The binder covered a largely helical surface of the vancomycin high temperature exclusion protein from Eubacteriales, where a hydrophobic stretch lay beside a polar patch of tyrosines and lysines, with loops along the edge. The design was an 89-residue minibinder whose second helix made most of the contacts. Structures and binding changes alike were computed predictions, and nothing was measured in the lab.

Target sequence: MRDCVIVCGYPTNPDGSLSPILKSRIAMGVELLKQGKARYLLVSGGKAHNAYSEAWTMQAWAVAQGIDDKRILVEDQAVSTYHNMRYAAKIMQAHHLTTCIVVTNSWHLIKARYYARKFHLDYELKACHKPEGMSWLTVLILTLYMPINMLIMRLKGFK

Starting binder: MSEEEKKKKKKKEKKQIEEAILKIIEYLLMAIMLSIASAASSSSSSSSSSSSSEEEEEEAMEKISFYLDEAMYYLLKKLEVLERRSRRR

This is the structural model for those sequences.
């Protein structure tokens, strides 16, 4: 059993409802808590693309699924994956939590891992299920695109 | 659905795809340029031990992450439009 599950945010639908990606992420986080894999659920995400906080939207859904709100930690300022992991690390430290499971989409795990290592988290990775309505071709395209993101991030570290 | 409504919907989808492509290019270029600038600064500041040097590196990392996440967001929006068009055929 790890101390918490960190669920990386993603923009809501324009009307404030869970987007397919955001729903797949929070549903995995709730699933892990119900399986007894972690004690706390840490939801992370601010208002990147609309007026709706990604983290508070996830928190409300988790409570509706039967998760005790005292088990939910909310990080509502993040606007990037860097912030998801940076601010999650700060919240973990403040609550004396040391171990975590990081939940995001399969194609996104490589980026989340990079920042989890950068901020010295004791982490495991868990891919959420494929978002509803997304084709496997789209998953493949994103999986092939993500290394380009990683290369750009590593330009500053060329030695 | 009328021919006029179908034409208007097609035109809106084309505009969304074009705007998403421009946003993807814009954010990727900003991330690339900032990564190159950060690499140059990091190389010269490797002889520096000040905390302000660490803050500059963190700020660059924040901006690069934000630009790449934005590019990813617009790529996903483009793919969603293309998937809807594919299913309607």
């Amino acid at each position: 059993m790890r101390d918490c599950v960190i669920v990386c945010g993603y923009p809501t639908n324009p009307d404030g409802s869970l987007s397919p990606i955001l729903k797949s992420r929070i549903a995995m986080g709730v699933e892990l808590l119900k399986q007894g894999k972690a004690r706390y659920l840490l939801v992370s995400g601010g208002k990147a693309h609309n007026a709706y906080s990604e983290a508070w939207t996830m928190q409300a859904w988790a409570v509706a699924q039967g998760i005790d709100d005292k088990r939910i930690l909310v990080e509502d300022q993040a606007v990037s994956t860097y912030h998801n992991m940076r601010y999650a690390a700060k919240i973990m430290q403040a609550h004396h939590l040391t171990t975590c499971i990081v939940v995001t989409n399969s194609w996104h795990l490589i980026k989340a891992r990079y920042y989890a290592r950068k901020f010295h988290l004791d982490y495991e990775l868990k891919a959420c299920h494929k978002p509803e309505g997304m084709s496997w071709l789209t998953v493949l395209i994103l999986t092939l695109y993500m290394p380009i993101n990683m290369l750009i991030m590593r330009l500053k570290g060329f030695k | 659905m009328s021919e006029e409504e179908k034409k208007k919907k097609k035109k809106k989808e084309k505009k969304q795809i074009e705007e998403a492509i421009l946003k993807i290019i814009e954010y990727l270029l900003m991330a690339i340029m900032l990564s190159i600038a950060s690499a140059a600064s990091s190389s010269s500041s490797s002889s520096s031990s000040s905390s302000s040097s660490e803050e500059e590196e963190e700020e660059a990392m924040e901006k690069i992450s934000f630009y790449l996440d934005e590019a990813m967001y617009y790529l996903l929006k483009k793919l969603e439009v293309l998937e809807r068009r594919s299913r309607r055929r």

Each trial mutated the parent sequence, meaning the best design up to that point, and was compared with it.

## Trial 1: Position 46

Consider S to R at position 46, in a binder loop with no lasting target contact. Predicted affinity was neither raised nor lowered appreciably, and the mutation was dropped. The arginine found no steady partner either, and losing the contact between binder A39 and target K156 seemed to cost little.

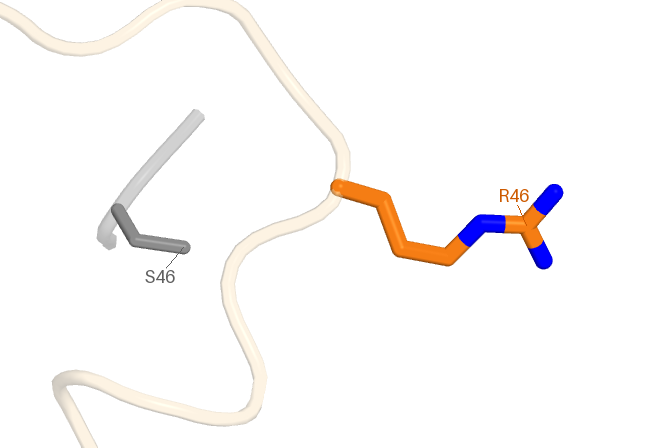
S to R at position 46, with the old side chain gray and the new one orange; target residues, blue in other close-ups, are too distant to appear. These views use one predicted model apiece and draw its polar contacts as dashes; the description keeps to bonds found in a majority of the models.

## Trial 2: Position 71

A to F at position 71 enlarged a second-helix residue that only grazed target Y145. Predicted binding was severely impaired, so the alanine stayed. The variant could not be placed reliably on the target, perhaps because a phenyl ring did not fit where a methyl group had.

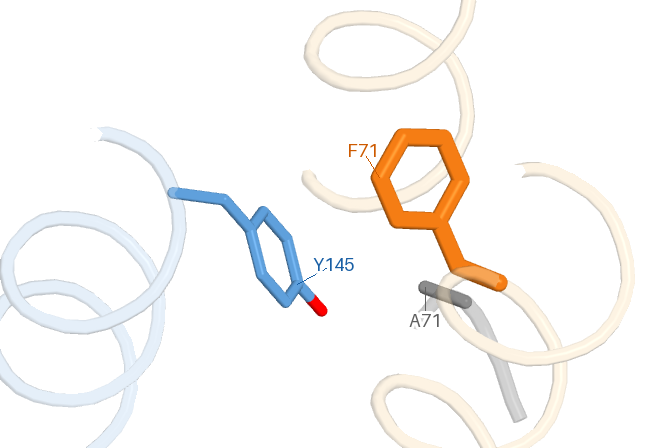
A to F at position 71, with target Y145.

## Trial 3: Positions 58, 64, 75 and 87

This trial combined E to D at position 58, I to L at 64, L to N at 75 and R to F at 87. In that order, the old residues formed a salt bridge with target R86, brushed M153, packed against L142 and Y145, and hydrogen-bonded to the G133 backbone.

My read of the prediction was a large loss in affinity, and the set was discarded. No dependable complex emerged. Putting polar asparagine against the hydrophobic stretch was a plausible cause, but no mutation was tested alone.

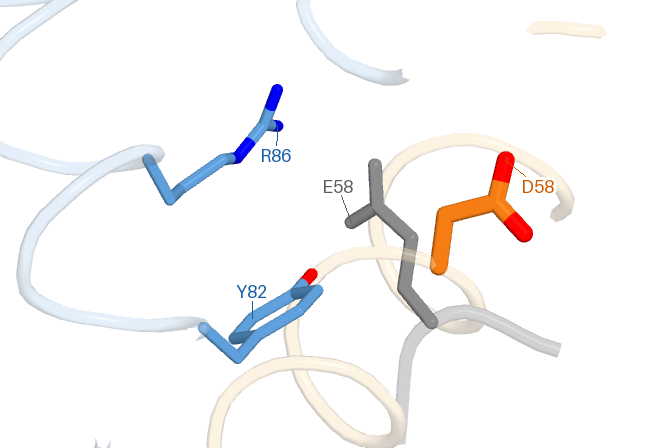
E to D at position 58, overlaid on the parent complex, with target Y82 and R86.

## Trial 4: Position 73

Y to S at position 73 replaced a ring that rested against target loop residues Y10, P11 and H49. This binder was expected to bind far less avidly than the parent sequence and was not kept. Its placement was uncertain, but serine was probably too small to cover those loops.

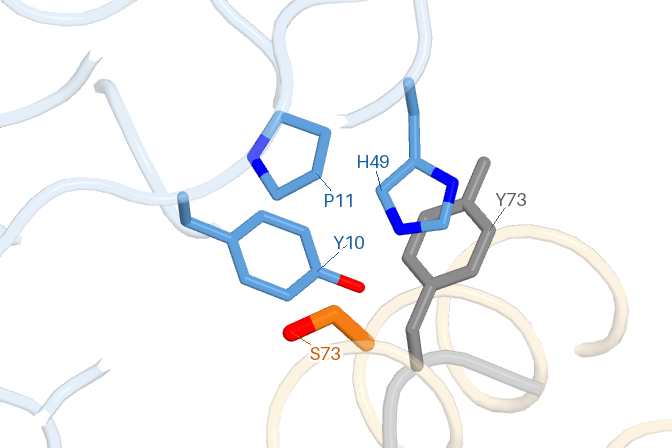
Y to S at position 73, overlaid on the parent complex, with target Y10, P11 and H49.

## Trial 5: Position 65

Consider S to D at position 65, where the serine hydrogen-bonded to target Y115 and the Y82 backbone. Predicted affinity was raised, and the variant became the parent sequence.

The aspartate kept both bonds, added others to target S80 and the T81 backbone, and formed a salt bridge with target K111. Binder M72 also gained contact with target M146. Backbone amides, hydroxyls and a lysine make a natural home for a carboxylate, which likely explained the gain.

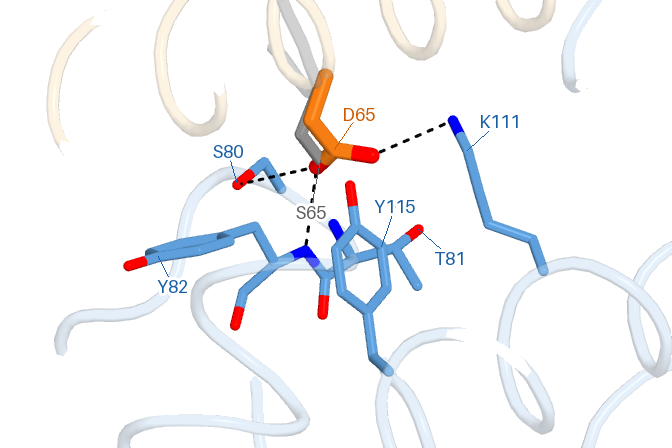
S to D at position 65, with target S80, T81, Y82, K111 and Y115.

## Trial 6: Positions 28, 65, 66 and 83

The mutations were L to R at position 28, D to E at 65, F to R at 66 and E to Q at 83. The leucine had skimmed target Y145 and I152, the aspartate occupied the site around target K111, the phenylalanine lay against target V79, and the glutamate hydrogen-bonded to target S135 and T138.

Modelled binding was greatly impaired, and the parent sequence stood. Without a trustworthy structure, I could only suspect the arginines beside hydrophobic residues or the longer acid at 65.

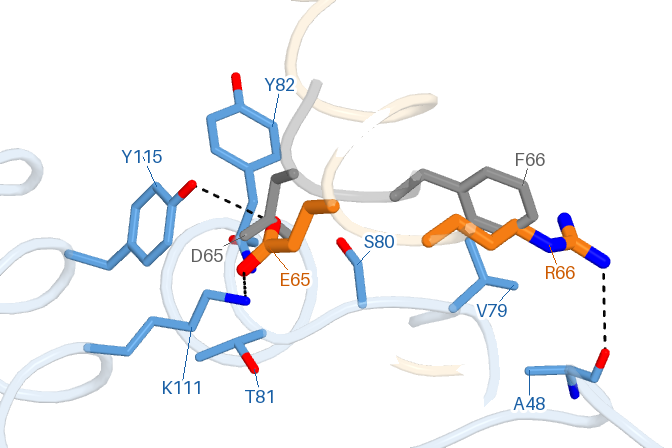
D to E at position 65 and F to R at 66, with target residues including V79, Y82, K111 and Y115.

## Trial 7: Positions 57, 58, 68 and 73

Here E to M at position 57 came with E to K at 58, L to Y at 68 and Y to G at 73. On the target, the old residues respectively grazed K156 and F158, bonded to Y82 and R86, nestled against N149, I152 and M153, and covered Y10, P11 and H49.

I read the prediction as a large loss in affinity, and nothing was retained. The binding mode was unresolved. Losing the ring at 73 might have sufficed, given trial 4, though charge reversal at 58 or crowding at 68 could have contributed.

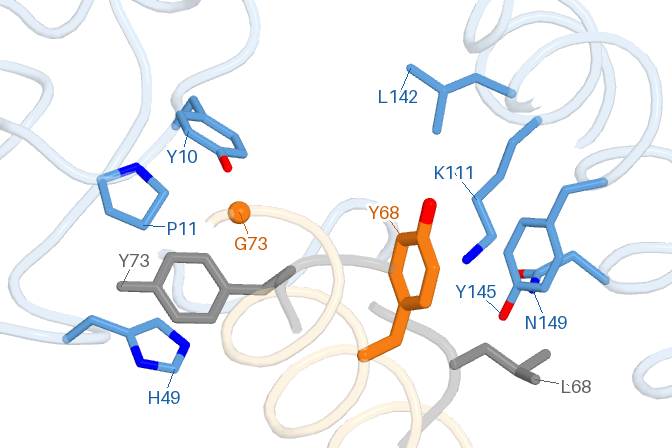
L to Y at position 68 and Y to G at 73, overlaid on the parent complex, with target residues including Y10, H49, Y145 and N149.

## Trial 8: Positions 1, 57, 61 and 83

This trial made M to F at position 1, E to K at 57, M to E at 61 and E to D at 83. Binder M1 had no stable contact, and E57 only skirted the target. Binder M61 lay against target Y82, Y115, K118 and F158, while binder E83 bonded to target S135 and T138.

The variant was expected to bind more avidly than the parent sequence, and all four mutations were carried forward. The new E61 formed salt bridges with target K118 and K156 and a hydrogen bond to target Y114. Binder E58 switched its salt bridge from target R86 to K118. Binder D83 kept the glutamate's bonds, while F1 and K57 made no persistent contact. An acid between two lysines was the likeliest explanation, although its effect was never isolated.

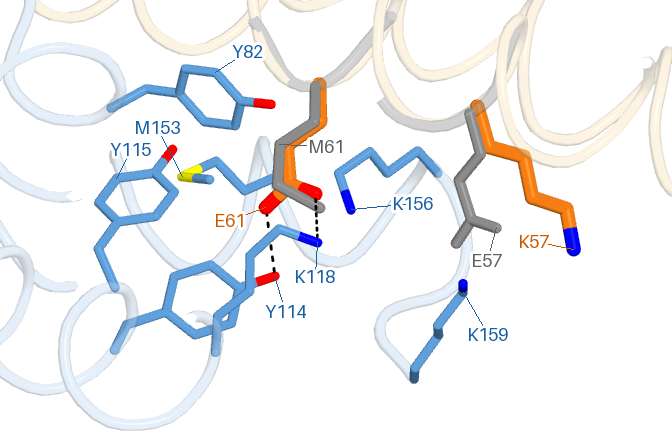
M to E at position 61 and E to K at 57, with target residues including Y114, K118 and K156.

## Trial 9: Positions 35, 61, 65 and 76

S to A at position 35 accompanied E to D at 61, D to E at 65 and L to E at 76. The serine had bonded to the target's I152 backbone, the acids engaged its lysines, and the leucine sat against its Y10, I21 and L142.

Computed binding was badly impaired, and the set was rejected. Binder A35 lost the backbone bond, D61 lost target Y114 and K118, and binder E65 traded target K111 for K156 and gave up its backbone bonds. Binder E76 gained hydrogen bonds to target Y10, W107 and H108, but put a charge among hydrophobic residues. Acid length and charge burial may both have mattered.

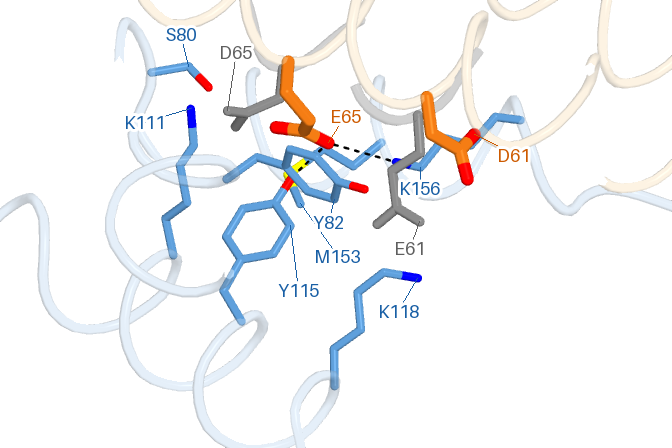
D to E at position 65 and E to D at 61, with target residues including K111, Y115, K118 and K156.

## Trial 10: Positions 31, 62, 79 and 83

Consider A to P at position 31, E to L at 62, L to F at 79 and D to S at 83. In turn, the originals brushed target I152, hydrogen-bonded to H83, packed against T138, I141 and L142, and bonded to S135 and T138.

Predicted affinity was sharply lowered, leaving the parent sequence in place. There was no reliable complex to inspect. Proline may have disrupted the first helix, and the lost polar groups or added bulk could also have hurt.

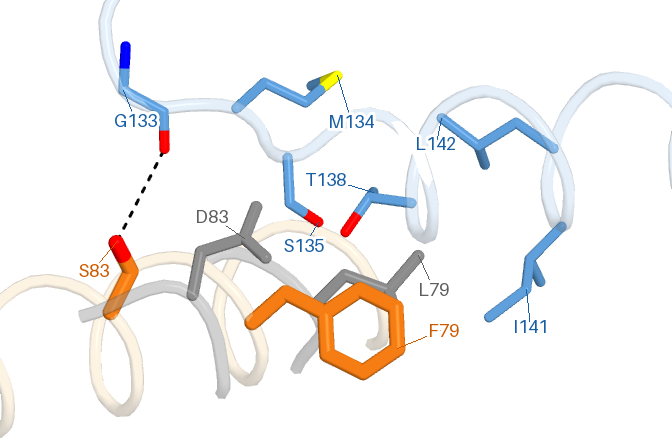
D to S at position 83 and L to F at 79, with target residues including S135, T138, I141 and L142.

## Trial 11: Positions 61, 65, 66 and 70

The mutations were E to L at position 61, D to M at 65, F to Y at 66 and E to T at 70. The first two residues had paired with target lysines, the third touched target V79, and the fourth hydrogen-bonded to target H49.

My read was a large predicted loss in affinity, and none was adopted. The binder had no convincing placement. Removing two acids from the lysine-rich patch was my main suspect, though I could not separate the effects.

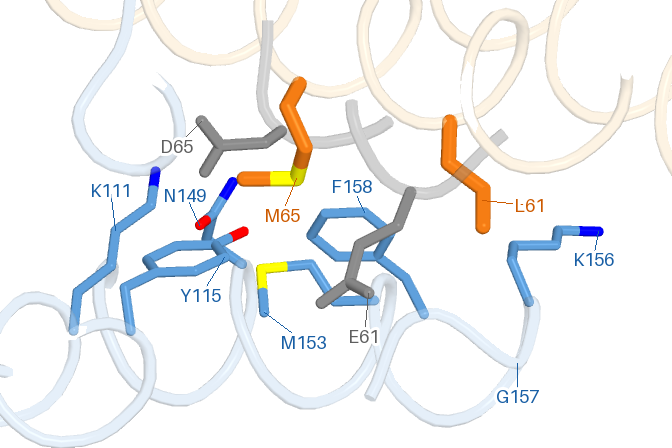
D to M at position 65 and E to L at 61, with target residues including K111, Y115, M153 and K156.

## Trial 12: Position 62

E to Y at position 62 changed a residue that lay against target Y82 and H83 and hydrogen-bonded to the histidine. The variant was expected to bind less avidly than the parent sequence and was set aside. Tyrosine kept the packing but lost the hydrogen bond, and binder F66 came away from target V79. Packing alone apparently did not replace the polar interaction.

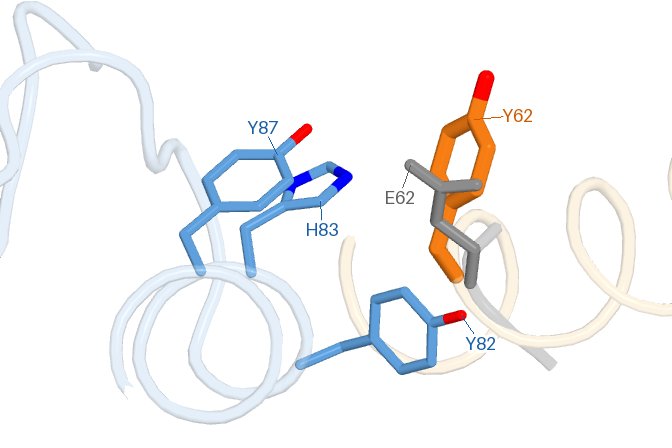
E to Y at position 62, with target Y82, H83 and Y87.

## Trial 13: Position 73

Consider Y to N at position 73, where the ring still covered target Y10, P11 and H49. Predicted affinity was lowered, so tyrosine remained. Asparagine touched target P11 and hydrogen-bonded to H49 but no longer reached Y10, and binder F66 and Y74 lost their contacts. As with serine, a small polar residue seemed a poor substitute for a broad ring.

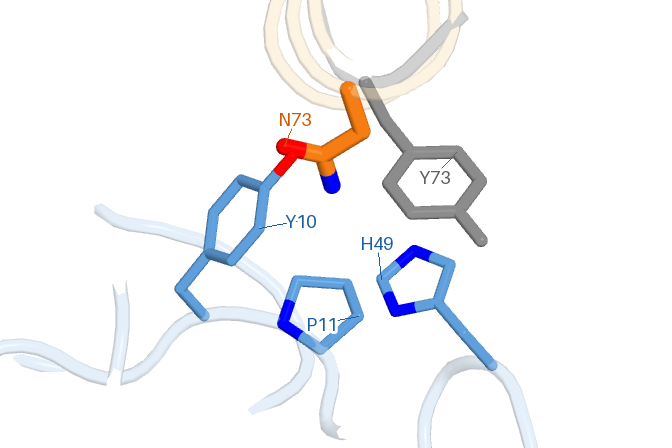
Y to N at position 73, with target Y10, P11 and H49.

## Trial 14: Position 38

S to V at position 38 altered a first-helix residue just within reach of target K156. Predicted binding was essentially preserved, and the parent sequence was retained. Both the valine and binder S35 now leaned against that lysine, but extra contact with a flexible side chain apparently added little.

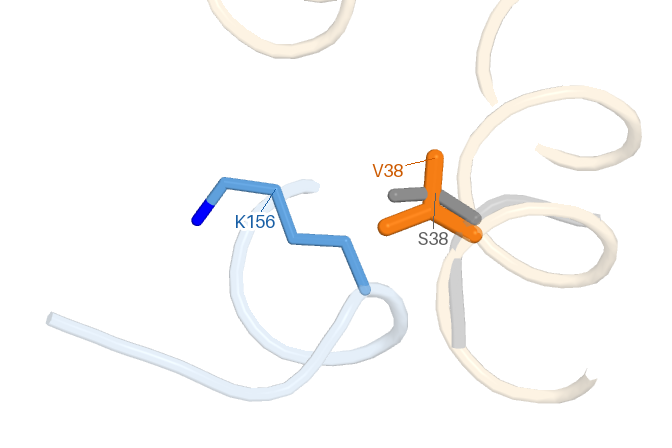
S to V at position 38, with target K156.

## Trial 15: Position 21

I to K at position 21 replaced a residue of the binder's first helix that had no consistent target contact. My read of the prediction was a gain in affinity, and the mutation joined the parent sequence. The lysine made no consistent contact either, so the interface did not explain the result.

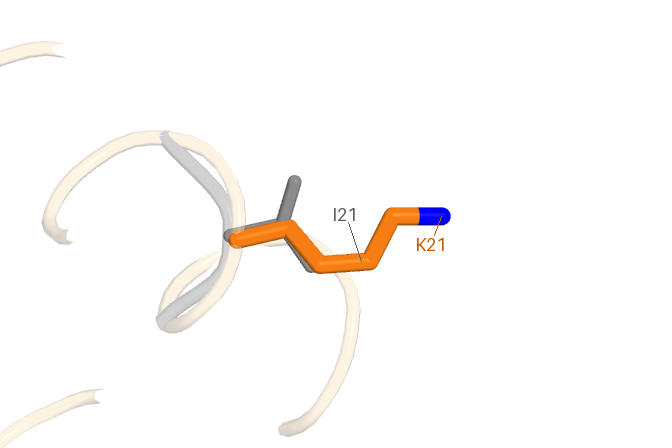
I to K at binder position 21, with no target residue near enough to draw.

## Trial 16: Position 80

E to L at position 80 changed a second-helix residue without a regular target partner. The variant was expected to bind about as avidly as the parent sequence and was not adopted. Leucine reached target M134, a loop contact that was perhaps too peripheral to matter.

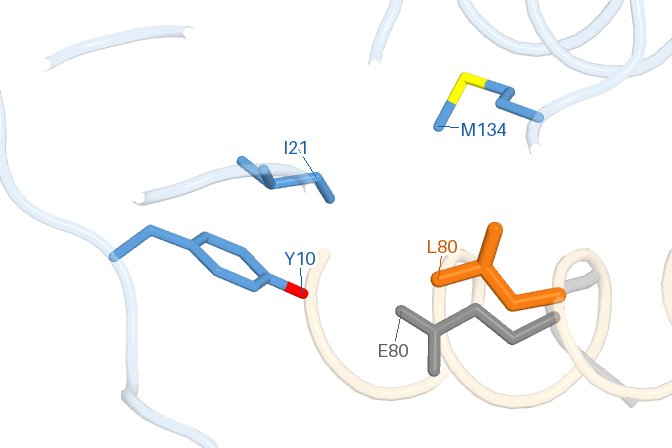
E to L at position 80, with target Y10, I21 and M134.

## What the predictions favored

The best design came from trial 15 and was predicted to bind far better than the start, with a confidently modelled interface. It carried M to F at position 1, I to K at 21, E to K at 57, M to E at 61, S to D at 65 and E to D at 83.

Final binder: FSEEEKKKKKKKEKKQIEEAKLKIIEYLLMAIMLSIASAASSSSSSSSSSSSSEEEKEEAEEKIDFYLDEAMYYLLKKLEVLDRRSRRR

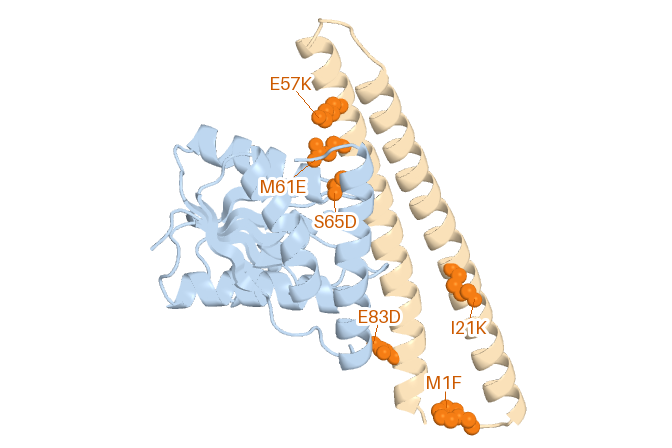
The final complex, with the target pale blue, the binder pale orange and side chains that differ from the start as orange spheres.

The predictions favored a helix presenting acids to the target's polar patch. Aspartate at binder position 65 had the clearest support, sharing target K111 with binder D69. Glutamate suited position 62, beside target H83, and probably 61, between target K118 and K156. Either acid at 83 bonded to target S135 and T138. Binder L68, M72, L75, L76 and L79 supplied hydrophobic packing, a tyrosine ring was preferred at 73, and I32 and S35 added support from the first helix.

The predictions argued against a bulky residue at 71, a small one at 73 and tyrosine at 62. Less directly, the combined mutations warned against resizing or removing the acids at 61 and 65, and against putting polar or charged side chains into the hydrophobic face.